Researcher: A loop phenylalanine on the cell division protein ZapE sits against several hydrophobic side chains of a 65-residue minibinder.

The target sequence is: MDREPEPPVLRHGRVIVPGTARQLAVYGLFPPSPIQHRELQGANRIFRAKASEPELLWISFDELCAADASAGDYRGLAAGAELWVIDGVPAPESTDAGRQAEAWERFAEVLRELAAAKVALFVVGARPMDWAAASATAPDAGLRGTFPEIHRLLARLERVKSDEAVAIERVSGS

The starting binder is: MELREVIYFAKGLSEALKEKKITPEEAREIAREFLEEVFRSGDDPIKEKAKKLIYKLELEIIQMQ

Co-folded model of the target and the binder:
């Protein structure tokens, strides 16, 4: 039975919780010093990266997702580095006032562009990130569509967790 | 695990060591954990590349001491 090609997904990298220095070090990832910070010109805006090299772009969720940006911005950034670190990714069920459905829609756009560019991606957050579970209780109709897409885009990445993160996840899932 | 991840690991670890973000003993421990990850998930060419890069790291550490 022939099927149309599926949209690309991320295939290389990790989802890391809570993002300790030791967890990151196993992948050669050491938090950049302030002197490494760079401004990157996107199609329509400037992005502030913690580090930007041909090998690696290190940039926060907030910098990518908290303000207006387009698929063209993300496509341009994706072309510039082979590996990405996106840190500061919040728990999807967070009630943080600074988080909105638009930010998660932008995150999905980032992931689509990185998947198309075949970037190896490290997603780093302090708390468990289960978009599929969060979709079931999402208050916003847009999030109920967006969270399953984020889950699909990241489903092939191995998850790296500490003992503390495992304990929190078990309580949440009970 | 793919080749670009192995190459970046070696670069990142060497730079962290030179910048004194980690000690030589920490670098050895991190390299051991990385090699275990590579052997769990990499193909044979990747495993061989990782072993060579970790050997070079050990030589680098010895020259520092």

How do they fit together?

Modeller: Every structure and binding outcome here is computed, and none is an experimental measurement. That phenylalanine, target Phe30, meets binder Leu13, Ala16 and Ile22. The binder's first helix also lays Tyr8 and Phe9 on a largely hydrophobic surface, while glutamates on its second helix pair with target Arg14 and Arg22.

Researcher: What does the binder mutant p.Ser14Gly/p.Ile62Glu do? Neither Ser14, in the first helix, nor Ile62, in the third, has a steady target contact.

Modeller: It ranks better and becomes the best design so far, so both swaps carry forward. Neither new residue engages the target, although binder Glu37 now rests against target Tyr27. The contacts offer no direct explanation.

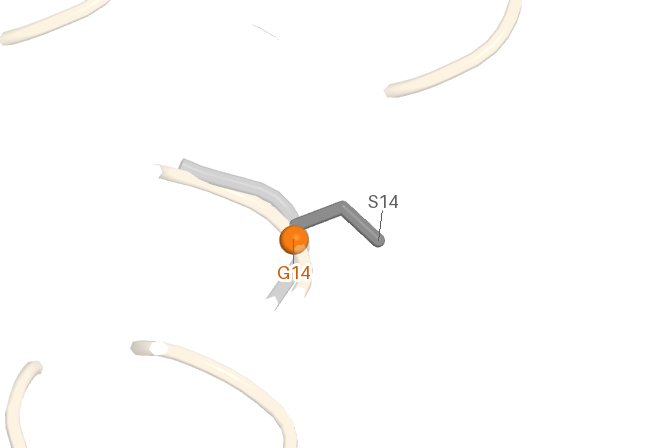
Binder swap p.Ser14Gly is shown with the old residue gray and the new orange; target residues, blue in close-ups, are too distant to appear here. Throughout, dashed lines are the polar contacts of just the one model drawn; the text follows the consensus of the predictions, so the two can differ.

Researcher: And p.Glu2Asn/p.Tyr8Phe? Binder Glu2, in the opening loop, hydrogen-bonds to target His12, and Tyr8 lies against target Leu29, Glu55, Leu56 and Leu83.

Modeller: Predicted binding is greatly reduced. Asn2 keeps the hydrogen bond, while Phe8 keeps the leucines but trades target Glu55 for Gly28. Binder Lys11 also loses its salt bridge to target Glu53. The tyrosine hydroxyl may suit this patch's acidic edge, but either swap could be responsible.

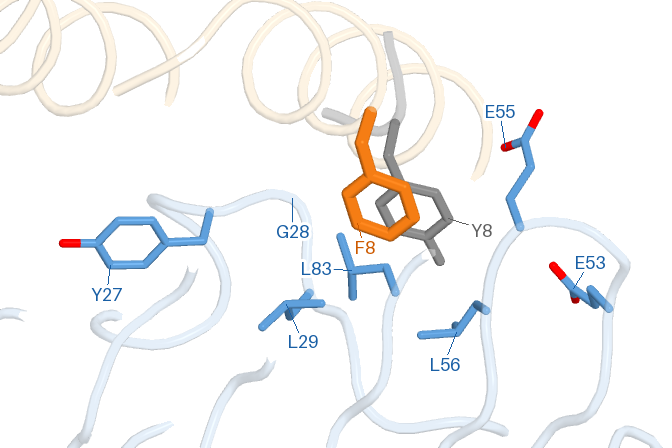
Here p.Tyr8Phe appears among target Leu29, Glu55, Leu56 and Leu83.

Researcher: What about p.Ala10Tyr/p.Lys21Leu/p.Tyr55Arg? Of these, only loop residue Lys21 has a partner, hydrogen-bonding to the backbone of target Pro31.

Modeller: This mutant ranks far worse. None of the new residues holds a target contact. Leucine's side chain cannot make that hydrogen bond, and the other swaps might disturb the binder's fold.

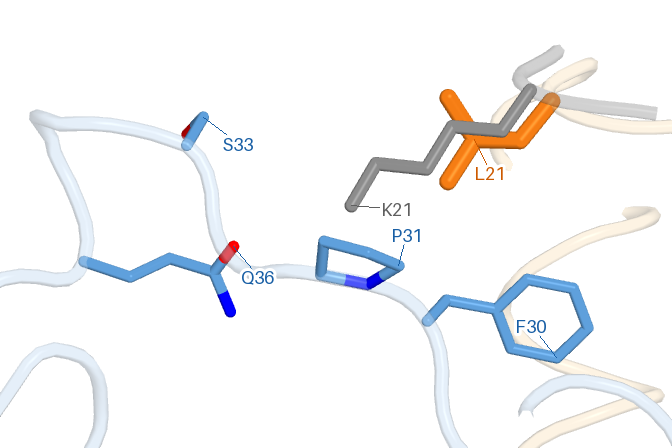
The swap p.Lys21Leu is drawn with target Phe30, Pro31 and Gln36.

Researcher: How does p.Glu2Asn/p.Phe39Lys fare? Glu2 bonds to target His12, while Phe39, in the second helix, has no lasting target contact.

Modeller: It is a poorer predicted binder. Asn2 touches His12 without the hydrogen bond, and binder Arg4 gains a salt bridge to target Glu82. Losing either the glutamate's charge or the phenylalanine's bulk could matter.

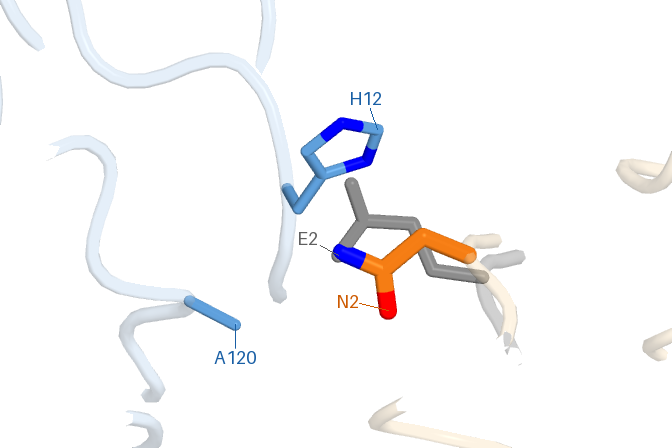
Target His12 and Ala120 accompany p.Glu2Asn.

Researcher: And p.Glu2Asn/p.Val6Ile, changing that same partner of target His12 and a first-helix valine with no steady target contact?

Modeller: The pair is predicted to be very harmful. Asn2 again rests on His12 without bonding, and Ile6 finds no target partner. Such small contact changes leave the size of the drop unexplained.

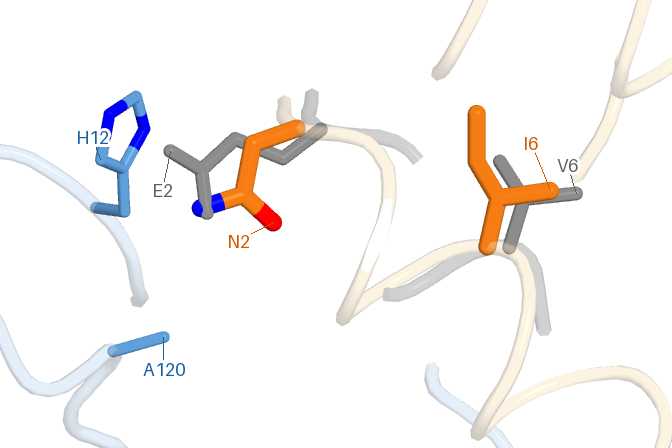
The swaps p.Glu2Asn/p.Val6Ile appear with target His12 and Ala120.

Researcher: What happens with p.Glu2Asn/p.Glu15Arg? Besides the contact with target His12, this changes first-helix Glu15, which sits near the like charge of target Glu53.

Modeller: It is predicted to destabilize the complex greatly. Asn2 keeps its hydrogen bond and Arg15 pairs with Glu53, but binder Lys11 loses that partner. The second helix also loses packing against target Val26 and Tyr27. The new salt bridge may merely replace an existing one.

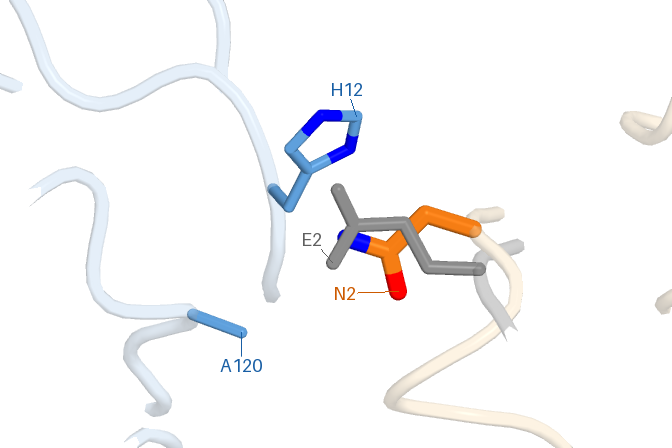
This view shows p.Glu2Asn beside target His12 and Ala120.

Researcher: Consider p.Lys21Gly/p.Glu33Lys. Lys21 bonds to target Pro31, while second-helix Glu33 pairs with target Arg22 and leans on target Val26.

Modeller: That is a much poorer predicted binder. Gly21 has no steady contact, and Lys33 only grazes target Val26 and Ile168, although binder Lys20 now reaches target Phe30, Pro31 and Gln36. A positive charge near Arg22 may be unfavorable, and glycine may loosen the loop.

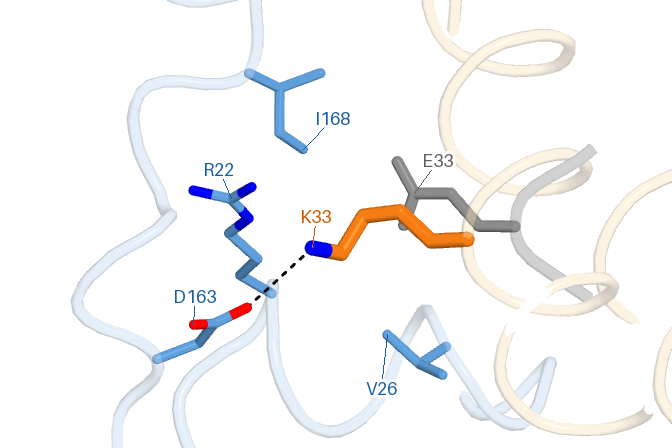
The swap p.Glu33Lys is shown with target Arg22, Val26 and Ile168.

Researcher: What of p.Lys11Arg/p.Gly12Leu/p.Glu33Gln? In the first helix, Lys11 meets target Glu53 and Glu55, and Gly12 brushes target Gly28 and Phe30. Glu33 meets target Arg22 and Val26.

Modeller: It ranks far worse, and the binder cannot be placed reliably, so there are no new contacts to interpret. Leucine may be too bulky where glycine lets the helix approach the target loop.

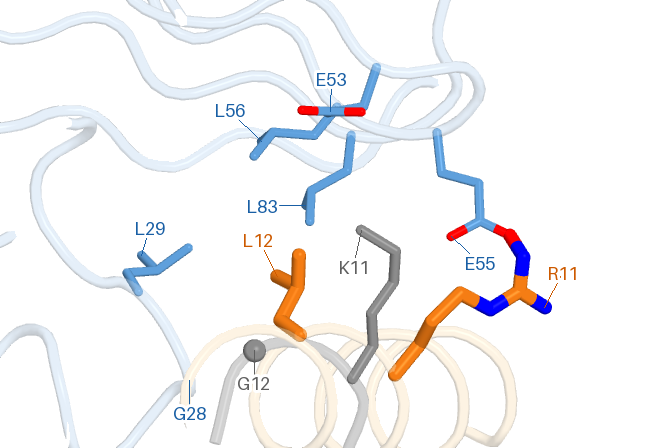
Here p.Lys11Arg/p.Gly12Leu appears with target Gly28, Glu53 and Glu55.

Researcher: And p.Lys21Asn/p.Glu37Asp? Lys21 bonds to target Pro31. Second-helix Glu37 pairs with target Arg14, bonds to and rests against target Tyr27, and lies near target Glu158.

Modeller: Predicted binding is sharply reduced. Asp37 retains all those interactions, whereas Asn21 loses the backbone bond. That loss may contribute, or the shorter acid may hold its partners with poorer geometry.

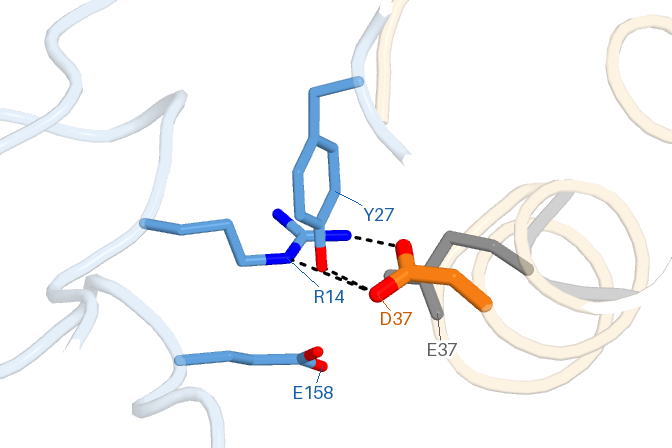
Target Arg14, Tyr27 and Glu158 are drawn around p.Glu37Asp.

Researcher: How about p.Glu2Tyr/p.Arg4Lys/p.Ile30Thr? Glu2 bonds to target His12. First-helix Arg4 bonds to the backbone of target Glu82 and Lys118 and touches target Leu83 and Ala120. Second-helix Ile30 meets target Ala25 and Phe30.

Modeller: Together they are predicted to be very harmful. Tyr2 still touches His12, Lys4 only skims its neighbors, and Thr30 keeps Ala25 but loses Phe30. Lysine probably cannot reproduce arginine's spread of hydrogen bonds, and threonine offers less hydrophobic surface.

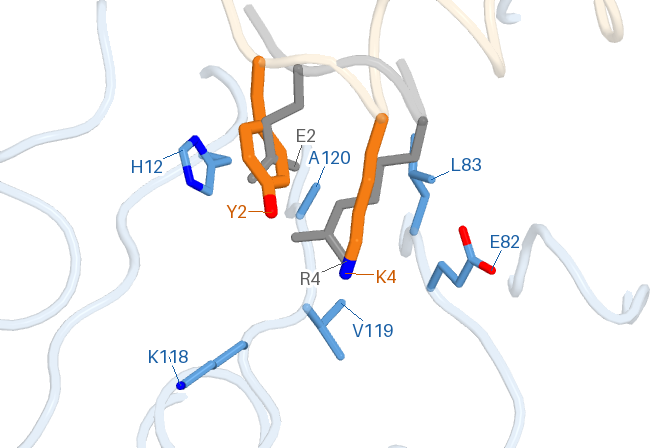
The swaps p.Glu2Tyr/p.Arg4Lys are shown with target His12, Glu82, Leu83 and Lys118.

Researcher: What does p.Lys11Pro/p.Gly12Ala/p.Phe34Tyr do? Lys11 meets target Glu53 and Glu55, Gly12 brushes target Gly28 and Phe30, and second-helix Phe34 grazes target Val26.

Modeller: The mutant ranks far worse. Pro11 loses both glutamates, Ala12 presses on Gly28, and Tyr34 still grazes Val26. Binder Tyr8 shifts from target Leu29 to Gly28. Proline is a plausible cause, since it removes a charge and tends to break helices.

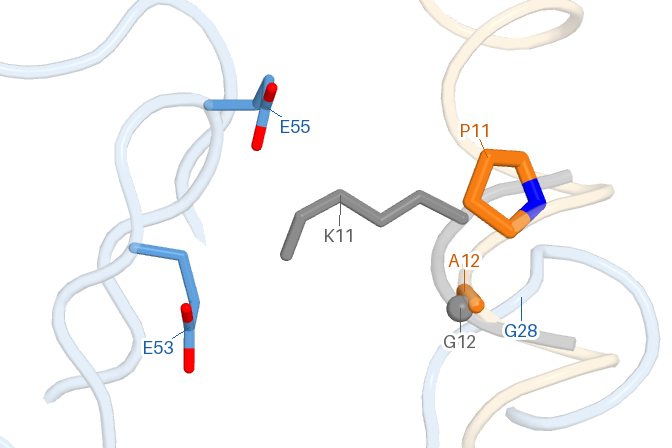
This view shows p.Lys11Pro/p.Gly12Ala with target Gly28, Glu53 and Glu55.

Researcher: And p.Glu2Ser/p.Glu33Asp, shortening the glutamate at target His12 and the one at target Arg22 and Val26?

Modeller: Predicted binding is reduced. Ser2 touches His12 without a hydrogen bond, and Asp33 keeps the salt bridge but leaves Val26. Binder Glu5 gains contact with target Phe122. Shorter reach might matter, though neither swap is isolated.

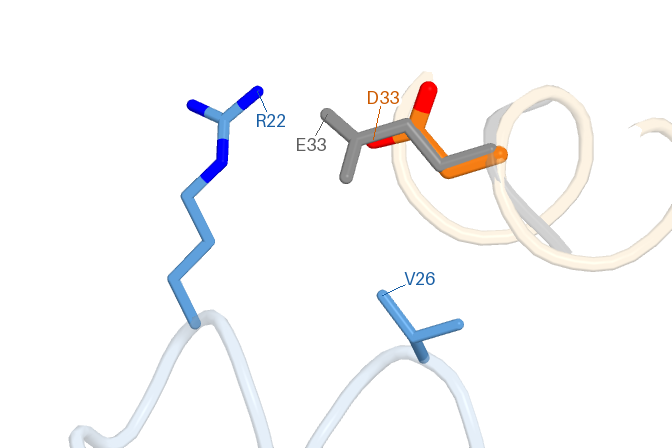
Target Arg22 and Val26 appear beside p.Glu33Asp.

Researcher: What about p.Glu2Ile/p.Ile30Trp/p.Glu37Trp? On the target, the old residues meet His12, then Ala25 and Phe30, then Arg14 and Tyr27.

Modeller: It is a far poorer predicted binder, with no dependable bound arrangement. Two tryptophans may crowd the second helix's binding face, and one removes the acid that paired with target Arg14.

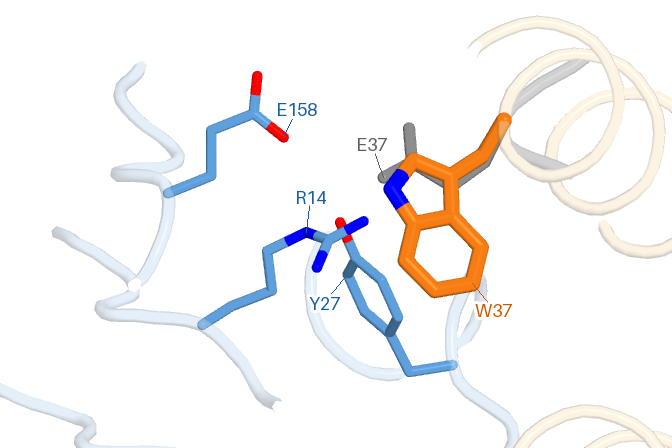
With the mutant laid onto the earlier design's pose, p.Glu37Trp appears beside target Arg14, Tyr27 and Glu158.

Researcher: How does p.Tyr8His/p.Ile22Val/p.Glu33Lys fare? Tyr8 covers the target's three leucines and Glu55, loop residue Ile22 meets target Phe30, and Glu33 meets target Arg22 and Val26.

Modeller: These swaps are predicted to destabilize the complex substantially. His8 keeps only target Leu56 and Leu83, Val22 scarcely reaches Phe30, and Lys33 retains Val26 without the salt bridge. Thinner hydrophobic coverage may add to repulsion from Arg22.

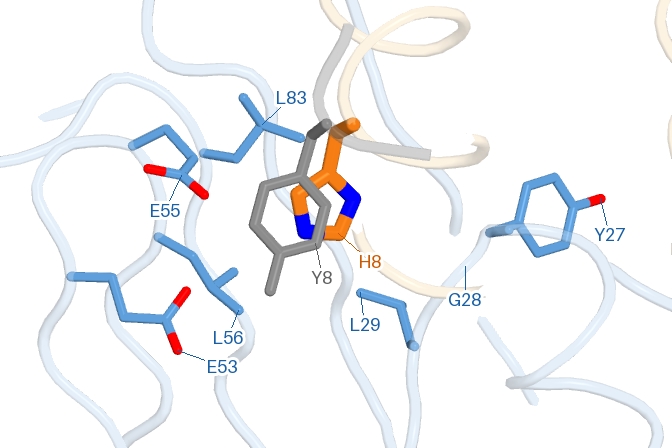
The swap p.Tyr8His is drawn among target Leu29, Glu55, Leu56 and Leu83.

Researcher: And p.Lys21Ile/p.Glu33Lys, replacing the lysine bonded to target Pro31 and the glutamate at target Arg22 and Val26?

Modeller: It ranks much worse. Ile21 only brushes target Phe30, and Lys33 rests on Val26. The missing backbone bond and the reversed charge are both possible causes.

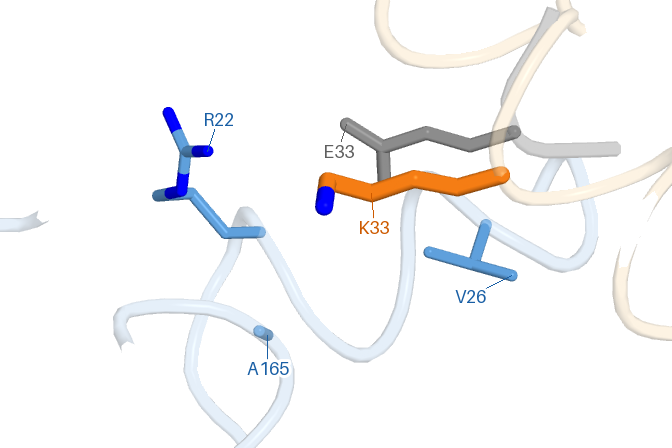
Here p.Glu33Lys appears with target Arg22, Val26 and Ala165.

Researcher: What happens with p.Glu5Met/p.Val6Ile/p.Glu33Ala? First-helix Glu5 grazes target Gly13 and Phe122, Val6 has no steady target contact, and Glu33 meets target Arg22 and Val26.

Modeller: Predicted binding is improved, and all three swaps join the best design so far. Met5 settles against target Gly13, Arg14, Tyr27 and Phe122. Ile6 has no target partner, and Ala33 just brushes Val26. Binder Ser41 gains a hydrogen bond to Arg14, while Glu2 loses its bond to target His12. Flexible, nonpolar methionine probably suits those aromatic rings better than glutamate, though it cannot take sole credit. The Arg22 salt bridge is dispensable in this combination.

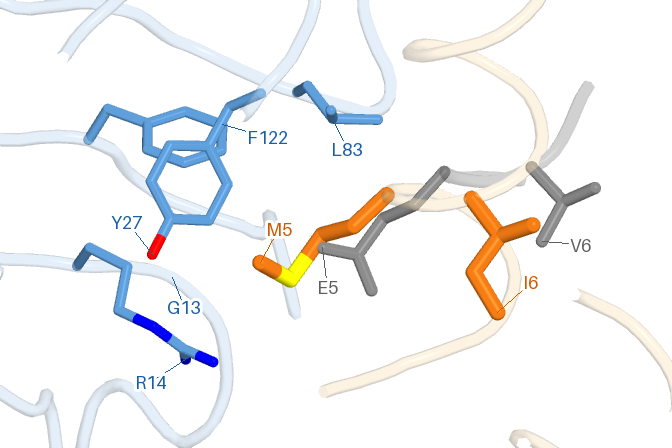
The swaps p.Glu5Met/p.Val6Ile are shown with target Gly13, Arg14, Tyr27 and Phe122.

Researcher: On that design, what does p.Glu2Asn/p.Arg4Lys/p.Tyr8Phe do? Glu2 touches target His12, Arg4 bonds to target Glu82 and Lys118, and Tyr8 covers the target's leucines and Glu55.

Modeller: It is a poorer predicted binder. Asn2 stays on His12, Lys4 touches Glu82 without either backbone bond, and Phe8 trades Glu55 for target Gly28. Lost polar interactions around the hydrophobic patch may be the cost.

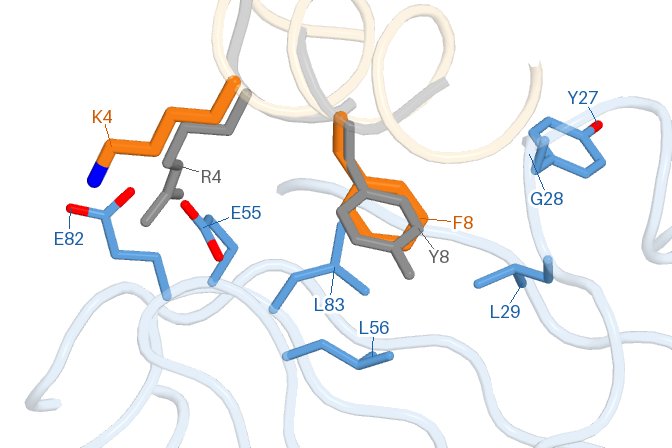
Target Leu29, Glu55, Glu82 and Leu83 are drawn with p.Arg4Lys/p.Tyr8Phe.

Researcher: And p.Glu2Asn/p.Tyr8Phe, starting from those same contacts but leaving binder Arg4 in place?

Modeller: This is also predicted to be harmful. Asn2 and Phe8 have the same partners as in the previous mutant, and Arg4 slips off target Leu83. The drop therefore does not require the lysine, but these two swaps remain unseparated.

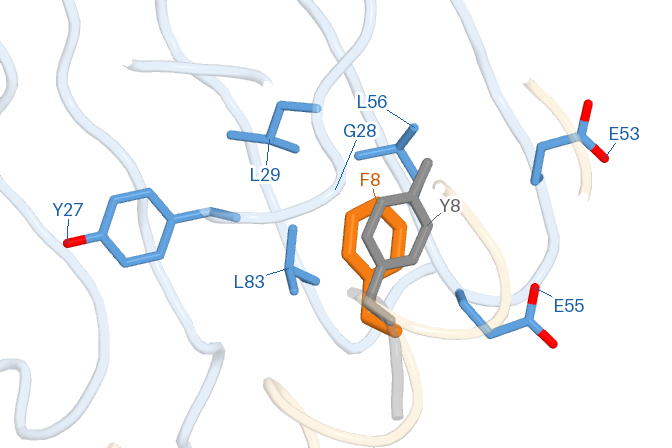
This view shows p.Tyr8Phe with target Gly28, Leu29, Glu55, Leu56 and Leu83.

Researcher: Which design is best overall?

Modeller: The one carrying p.Glu5Met/p.Val6Ile/p.Ser14Gly/p.Glu33Ala/p.Ile62Glu. It ranks far better than the start, and its interface is confidently predicted.

Its sequence is: MELRMIIYFAKGLGEALKEKKITPEEAREIARAFLEEVFRSGDDPIKEKAKKLIYKLELEIEQMQ

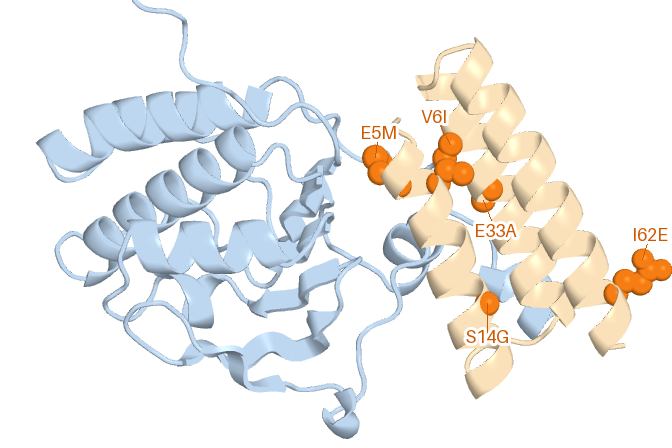
The whole final complex shows the target in pale blue and the binder in pale orange, with side chains that differ from the start as orange spheres.

Researcher: So what does this target want from a binder?

Modeller: The predictions favor a hydrophobic face with polar edges. On the binder, that means methionine at 5 against target Tyr27 and Phe122, tyrosine at 8 over the target's leucines, and phenylalanine at 9 against target Val26 to Gly28. Nonpolar side chains at 13, 16, 22 and 30 gather around target Phe30. At the edges, they favor arginine at 4 for the target backbone, lysine at 11 for target Glu53 and Glu55, and glutamate at 37 for target Arg14 and Tyr27.

They also favor keeping binder Glu2, Gly12 and Lys21, and avoiding proline at 11, tryptophans at 30 and 37, and lysine at 33, where alanine is accepted. Every mutant combines swaps, so each single-position preference remains an inference.